Fitting a minibinder to a DUF4174 domain

An exposed tryptophan among charged and polar neighbours poses a mixed chemical problem: a binder must cover a broad aromatic ring while offering partners to the polar groups it shields from water. Such a site lies on our target, a DUF4174 domain-containing protein from a Rhodospirillales bacterium. All structures and binding outcomes here are computed, not measured.

The target sequence: MLWITGLLGILITSPLIGSTEVNLDLMENYLWKNRILLVFSPTQKNPHLLNQRSWISKNRPGFDDRHLLVFEIVNNNVLLRLGVSAVKHNASVLRSQFSVKKDQFRSILIGKDGTIKYDRPIPVDPCYLFGLIDLMPMRRQEIYNNSEFVGCIE

The starting minibinder, 65 residues long: MSTEEYYEEVKKKAEKKYPDFKRADKLAKKIKKGKATKEEKKEFNRLARSMPEEVQSYFSWLLNK

In silico complex, binder last:
Amino acid sequence: MLWITGLLGILITSPLIGSTEVNLDLMENYLWKNRILLVFSPTQKNPHLLNQRSWISKNRPGFDDRHLLVFEIVNNNVLLRLGVSAVKHNASVLRSQFSVKKDQFRSILIGKDGTIKYDRPIPVDPCYLFGLIDLMPMRRQEIYNNSEFVGCIE
Amino acid sequence: MSTEEYYEEVKKKAEKKYPDFKRADKLAKKIKKGKATKEEKKEFNRLARSMPEEVQSYFSWLLNK
């Protein structure tokens, strides 16, 4: 009798339950125009934040090609790391909106439709991030319309 | 076919297939002109999300051209 109850696979429950609708009032200026990466960090010296910054700096053209804005929410401040926006944002409001505690690191991708596409407490590799975006039907139409494609840099 | 011709065809097809398309298109045009209220923007976003990504691509294009 060889019923080895195998190790239960680790059920990694994603905090994402389907396409979570966030409070769009704070993001309304970006809907249908930009994708947004939110990078939450407790401190400027957080190792995850430093890793995320290094990855982003290597891949600025790929972010631009995908219309990605990058906002850093560090301690009490919001900084636009990459892209152009005149809209000012508040760190505590953003943490509340996305249920991020002040001592947490989080990387959150918001699509052009304002829904969360990726949400993890570790930095996101741009090559993985671009792979997610490039599978989206709207992104595929953008590529077709412009006949250009900018890949990631490892 | 030009991008404009492509999206005109998407619009014609969507008008016939999706009852909410005409309302969403009217709201998108108000948003582009800067005349939409906060409530009208929320309504547009709900309507647009209820349609396939091809139709959403038309709205994204319209709002950004």

Helices 3 and 4 of the binder surround the target's loop residue Trp32, while helix 1 meets the target helix carrying Gln141 and Asn145. Each variant is compared with the baseline, the best design so far.

Against the target, R49L/E53V/S60I makes for a far worse predicted binder. In the baseline, binder Arg49, Glu53 and Ser60 hydrogen-bond to the target backbone at Asp113, Met138 and Trp32, respectively. Hydrocarbon side chains cannot do this, but the variant has no reliable bound structure, and no single mutation can be blamed.

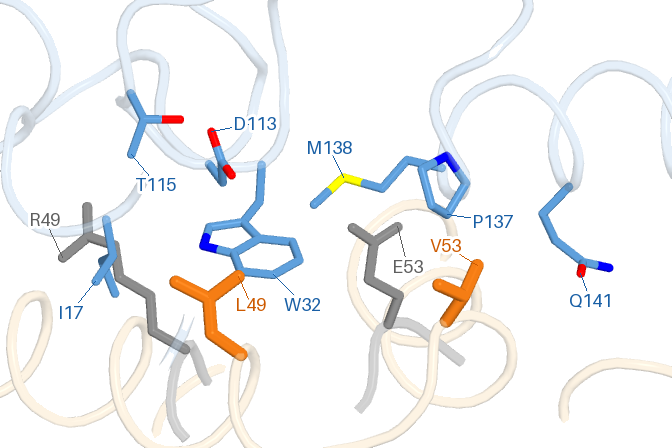
R49L and E53V near target Trp32, Asp113 and Met138, with old side chains gray, new ones orange and target residues blue. Dashes in these pictures mark polar contacts in a single prediction; only those that persist from model to model count as bonds in the text.

With Y6F/F44Y/E53G, predicted binding worsens sharply. The original side chains rest on target Gln141, Trp32 and Pro137, respectively; the new arrangement is uncertain. Glycine removes a hydrogen-bonding side chain and may loosen helix 4, though its effect is not isolated.

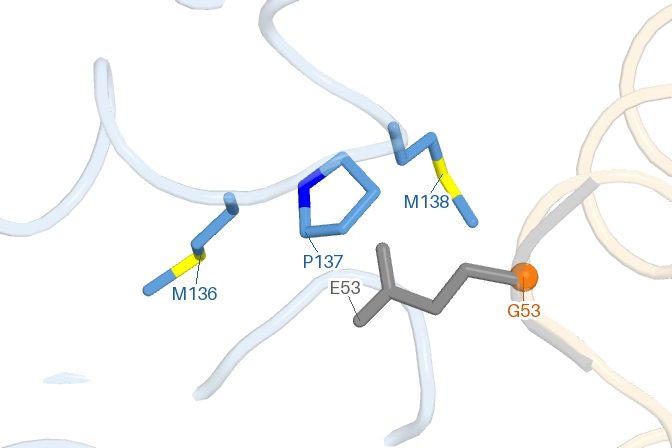
E53G, overlaid on the baseline pose, beside target Met136, Pro137 and Met138.

With K38M/A48Y/R49M in helix 3, the modelled target is engaged far worse than by the baseline. No dependable placement emerges. Tyrosine may crowd target Trp32 where the small Ala48 fits, and methionine cannot keep the bond to the target's Asp113 backbone.

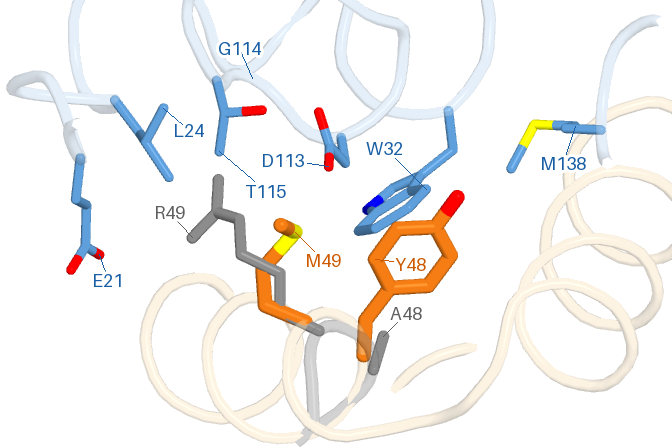
R49M and A48Y, overlaid on the baseline pose, near target Leu24, Trp32 and Asp113.

The predicted consequence of F44A is weakened binding. Binder Phe44 lies against target Trp32, which alanine hardly reaches. Binder Asn45 also loses its hydrogen bond to that tryptophan and Gln56 its packing, and gains elsewhere apparently do not compensate.

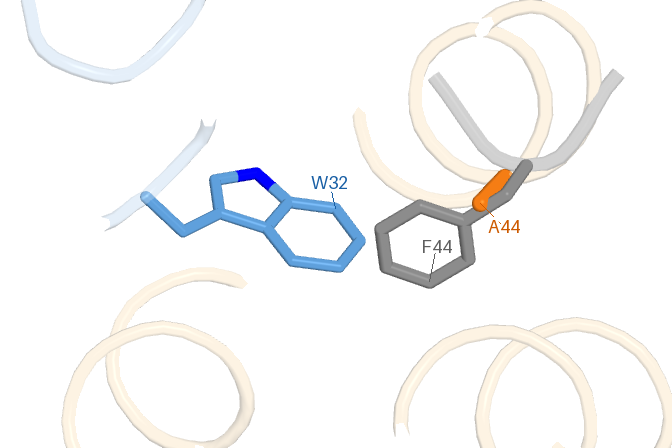
F44A beside target Trp32.

E53L is expected to leave the binder holding about as tightly. Leucine gives up the backbone hydrogen bond but lies against target Pro137 and Met138, so nonpolar contact may offset the loss. Ties are not carried forward, and the starting design remains the baseline.

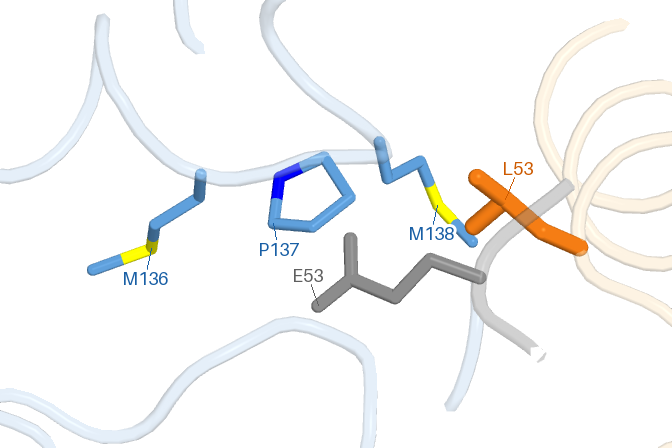
E53L beside target Met136, Pro137 and Met138.

K26E makes for an essentially unchanged binder in the prediction. Neither lysine nor glutamate at this helix 2 position keeps contact with the target, which probably explains why reversing the charge matters little.

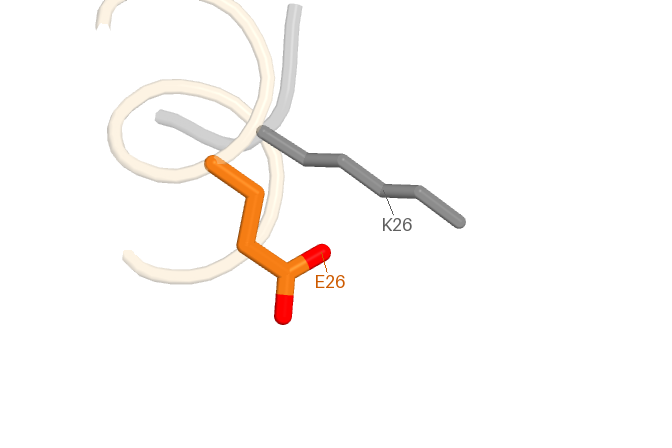
K26E, with no target residue near enough to draw.

Under K38L, computed binding worsens. Binder Lys38 only brushes target Asp25 and Glu28, and leucine only Glu28. Attraction acts without close contact, so the positive charge may be useful near these acids. Binder Glu53 also loses its bond to the target's Met138 backbone.

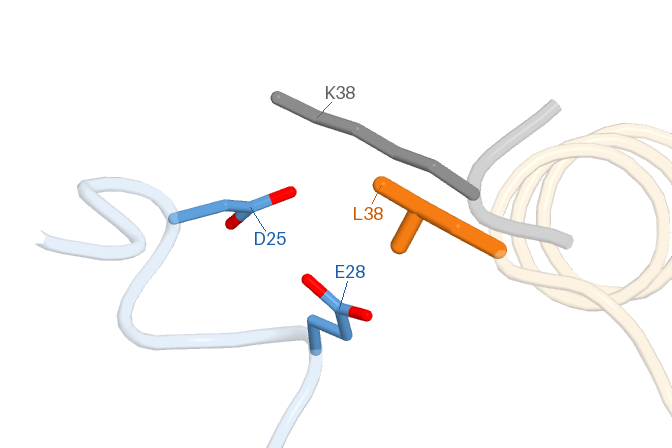
K38L near target Asp25 and Glu28.

With R49N/S60V/L63I in place, predicted engagement falls far below the baseline. All three original residues touch target Trp32. Valine lacks serine's hydroxyl, asparagine has less reach than arginine, and two beta-branched residues may strain helix 4. Without a trustworthy complex, these remain possibilities.

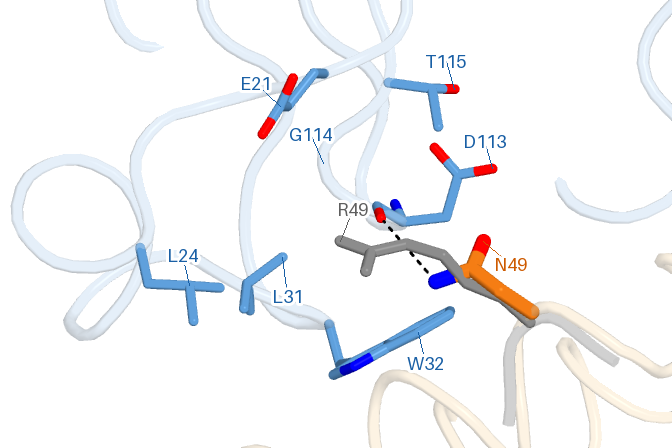
R49N near target Leu24, Trp32 and Asp113.

The computed consequence of T3Q/D25E/S60A is roughly preserved binding. Binder Gln3 meets target Asn145 as threonine does, and binder position 25 has no lasting contact. Ala60 exchanges serine's hydrogen bond and packing at target Trp32 for packing on Met138, so the hydroxyl seems dispensable in this combination.

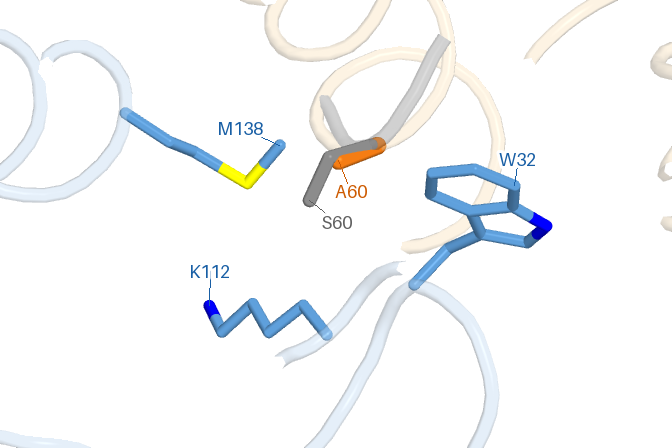
S60A among target Trp32, Lys112 and Met138.

R49Q is predicted to leave the binder holding the target more tightly. Glutamine, on helix 3, keeps the bond to the target's Asp113 backbone and the packing on Trp32, while giving up Leu24. No added contact explains the gain; perhaps a neutral amide is easier to bury than a charged arginine. This variant becomes the baseline.

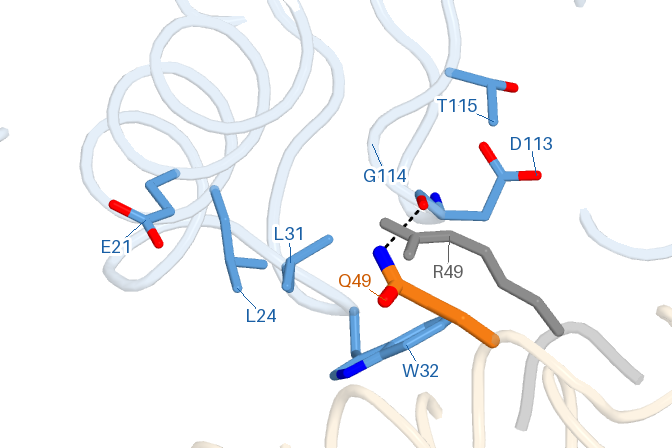
R49Q near target Leu24, Trp32 and Asp113.

Q56V/S60R/L63W makes for a much poorer binder in the model. The three original helix 4 residues line target Trp32. Arginine and tryptophan add considerable bulk and may overfill that space, although the variant cannot be placed with confidence.

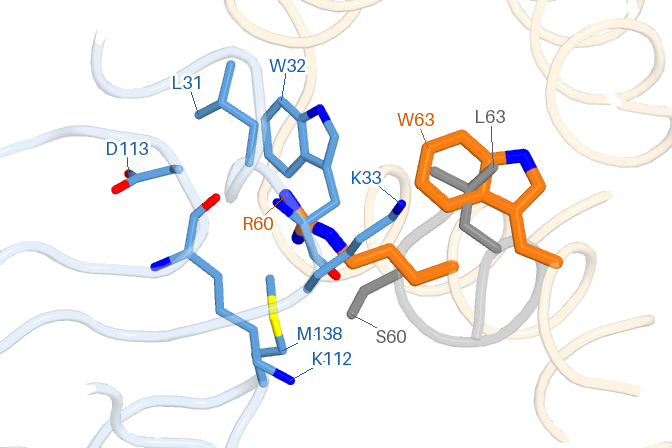
S60R and L63W, overlaid on the baseline pose, near target Trp32, Lys33 and Lys112.

With A14Y, predicted binding worsens greatly. Neither residue at this helix 1 position steadily touches the target, so the contacts offer no explanation. A large ring might disturb the packing of the binder's own helices.

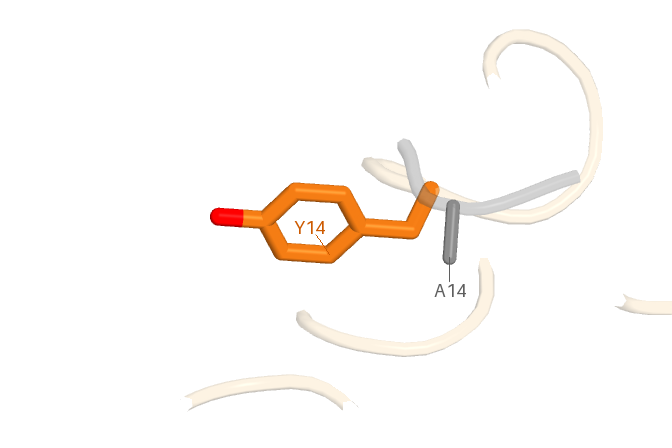
A14Y, with no target residue within drawing distance.

With Y6N in helix 1, the target is predicted to be engaged better than by the baseline. Tyrosine simply rests on target Gln141, whereas asparagine hydrogen-bonds to Gln141 and Asn145 and packs against Tyr144 and Asn145. A compact amide, both donor and acceptor, seems to suit these target amides. Binder Glu53 also gains a salt bridge to target Lys117, while nearing the like-charged Asp113. The baseline now carries Y6N/R49Q.

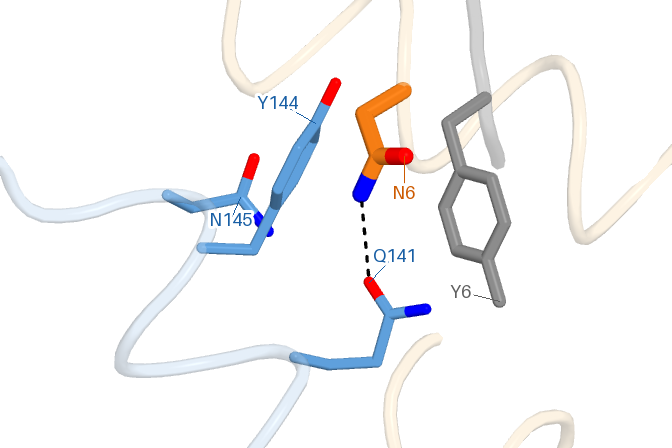
Y6N beside target Gln141, Tyr144 and Asn145.

The modelled consequence of K42R is about the same binding. Binder Lys42 pairs with target Asp25 in the starting design but has no stable partner in this baseline. Arginine keeps the charge, merely grazes target Glu28, and is not retained.

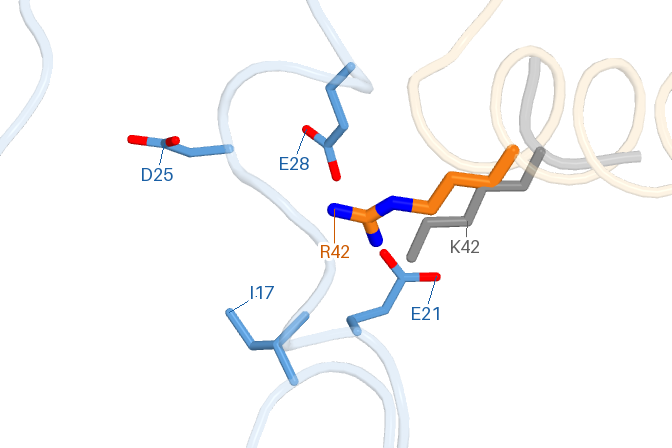
K42R near target Glu21, Asp25 and Glu28.

F44A/N45V/E54K is expected to tighten binding. Val45 trades asparagine's hydrogen bond to target Trp32 for broader contact with the nonpolar Leu24, Met27 and Leu31. Binder Ala44 and Ala28 lie against Trp32, while Gln49 and Gln56 stop packing on it. Binder Lys54 settles against target Gln141, which glutamate scarcely reaches. Since F44A alone is unfavourable in the starting design, its effect may depend on its neighbours, or the other mutations may outweigh it. All three join the baseline.

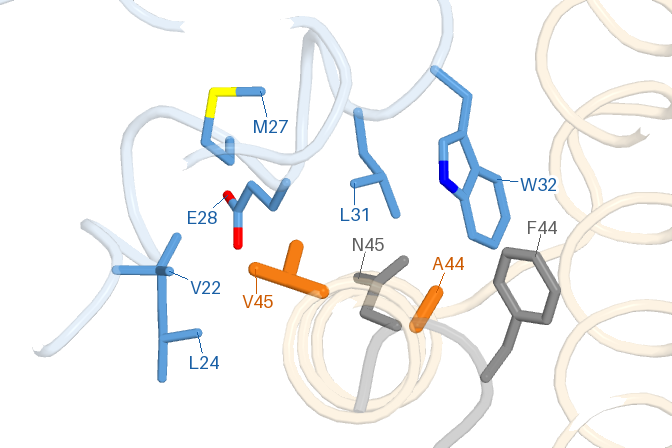
N45V and F44A beside target Leu24, Met27, Leu31 and Trp32.

I31T/K38E/Q56R makes for a far weaker predicted binder. In the baseline, binder Ile31 skims target Lys33, Lys38 lies against target Glu28, and Gln56 hydrogen-bonds to target Trp32. The new binding geometry is unresolved, but glutamate may repel the target's acids, and arginine may fit poorly beside the tryptophan.

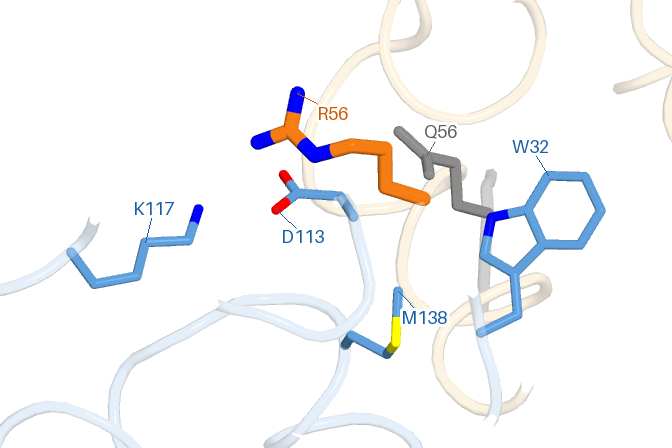
Q56R, overlaid on the baseline pose, near target Trp32, Asp113, Lys117 and Met138.

Under K38R, computed binding holds about level. Arginine keeps the packing on target Glu28 and adds salt bridges to Asp25 and Glu28. Exposed ion pairs compete with water, which may be why they bring no clear gain. The baseline keeps lysine.

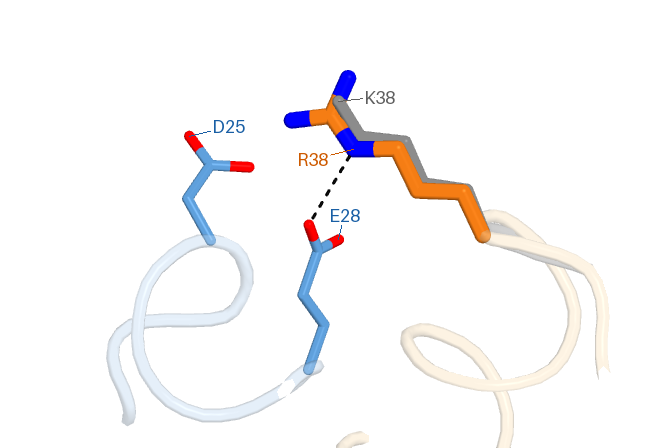
K38R beside target Asp25 and Glu28.

The best design overall carries Y6N/F44A/N45V/R49Q/E54K. It is predicted to bind far better than the starting design, with a confidently modelled interface.

Its sequence: MSTEENYEEVKKKAEKKYPDFKRADKLAKKIKKGKATKEEKKEAVRLAQSMPEKVQSYFSWLLNK

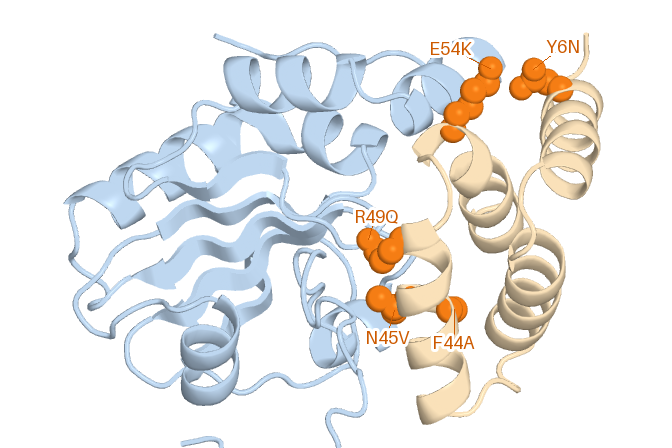
The final complex, with the target pale blue, the binder pale orange and the mutated side chains as orange spheres.

The predictions favour a binder that encloses target Trp32, here with Ala28, Ala44, Ala48, Phe59 and Leu63 supplying nonpolar surface and Gln56, Ser60 and Asn64 supplying hydrogen bonds. Around this centre they favour neutral amides: binder Gln49 for the target's Asp113 backbone, and binder Asn6 for the helix bearing Asn145. A small hydrophobe at binder position 45 appears to suit target Leu24, Met27 and Leu31, though it is tested only in combination. Binder position 38 does best with a positive charge near target Asp25 and Glu28, and position 53 accepts glutamate or, in the starting design, leucine against target Pro137 and Met138.

The predictions disfavour tyrosine at binder position 14, trimming Phe44 alone from the starting design, and combinations that add bulk around target Trp32 or remove several hydrogen bonds to the target backbone at once.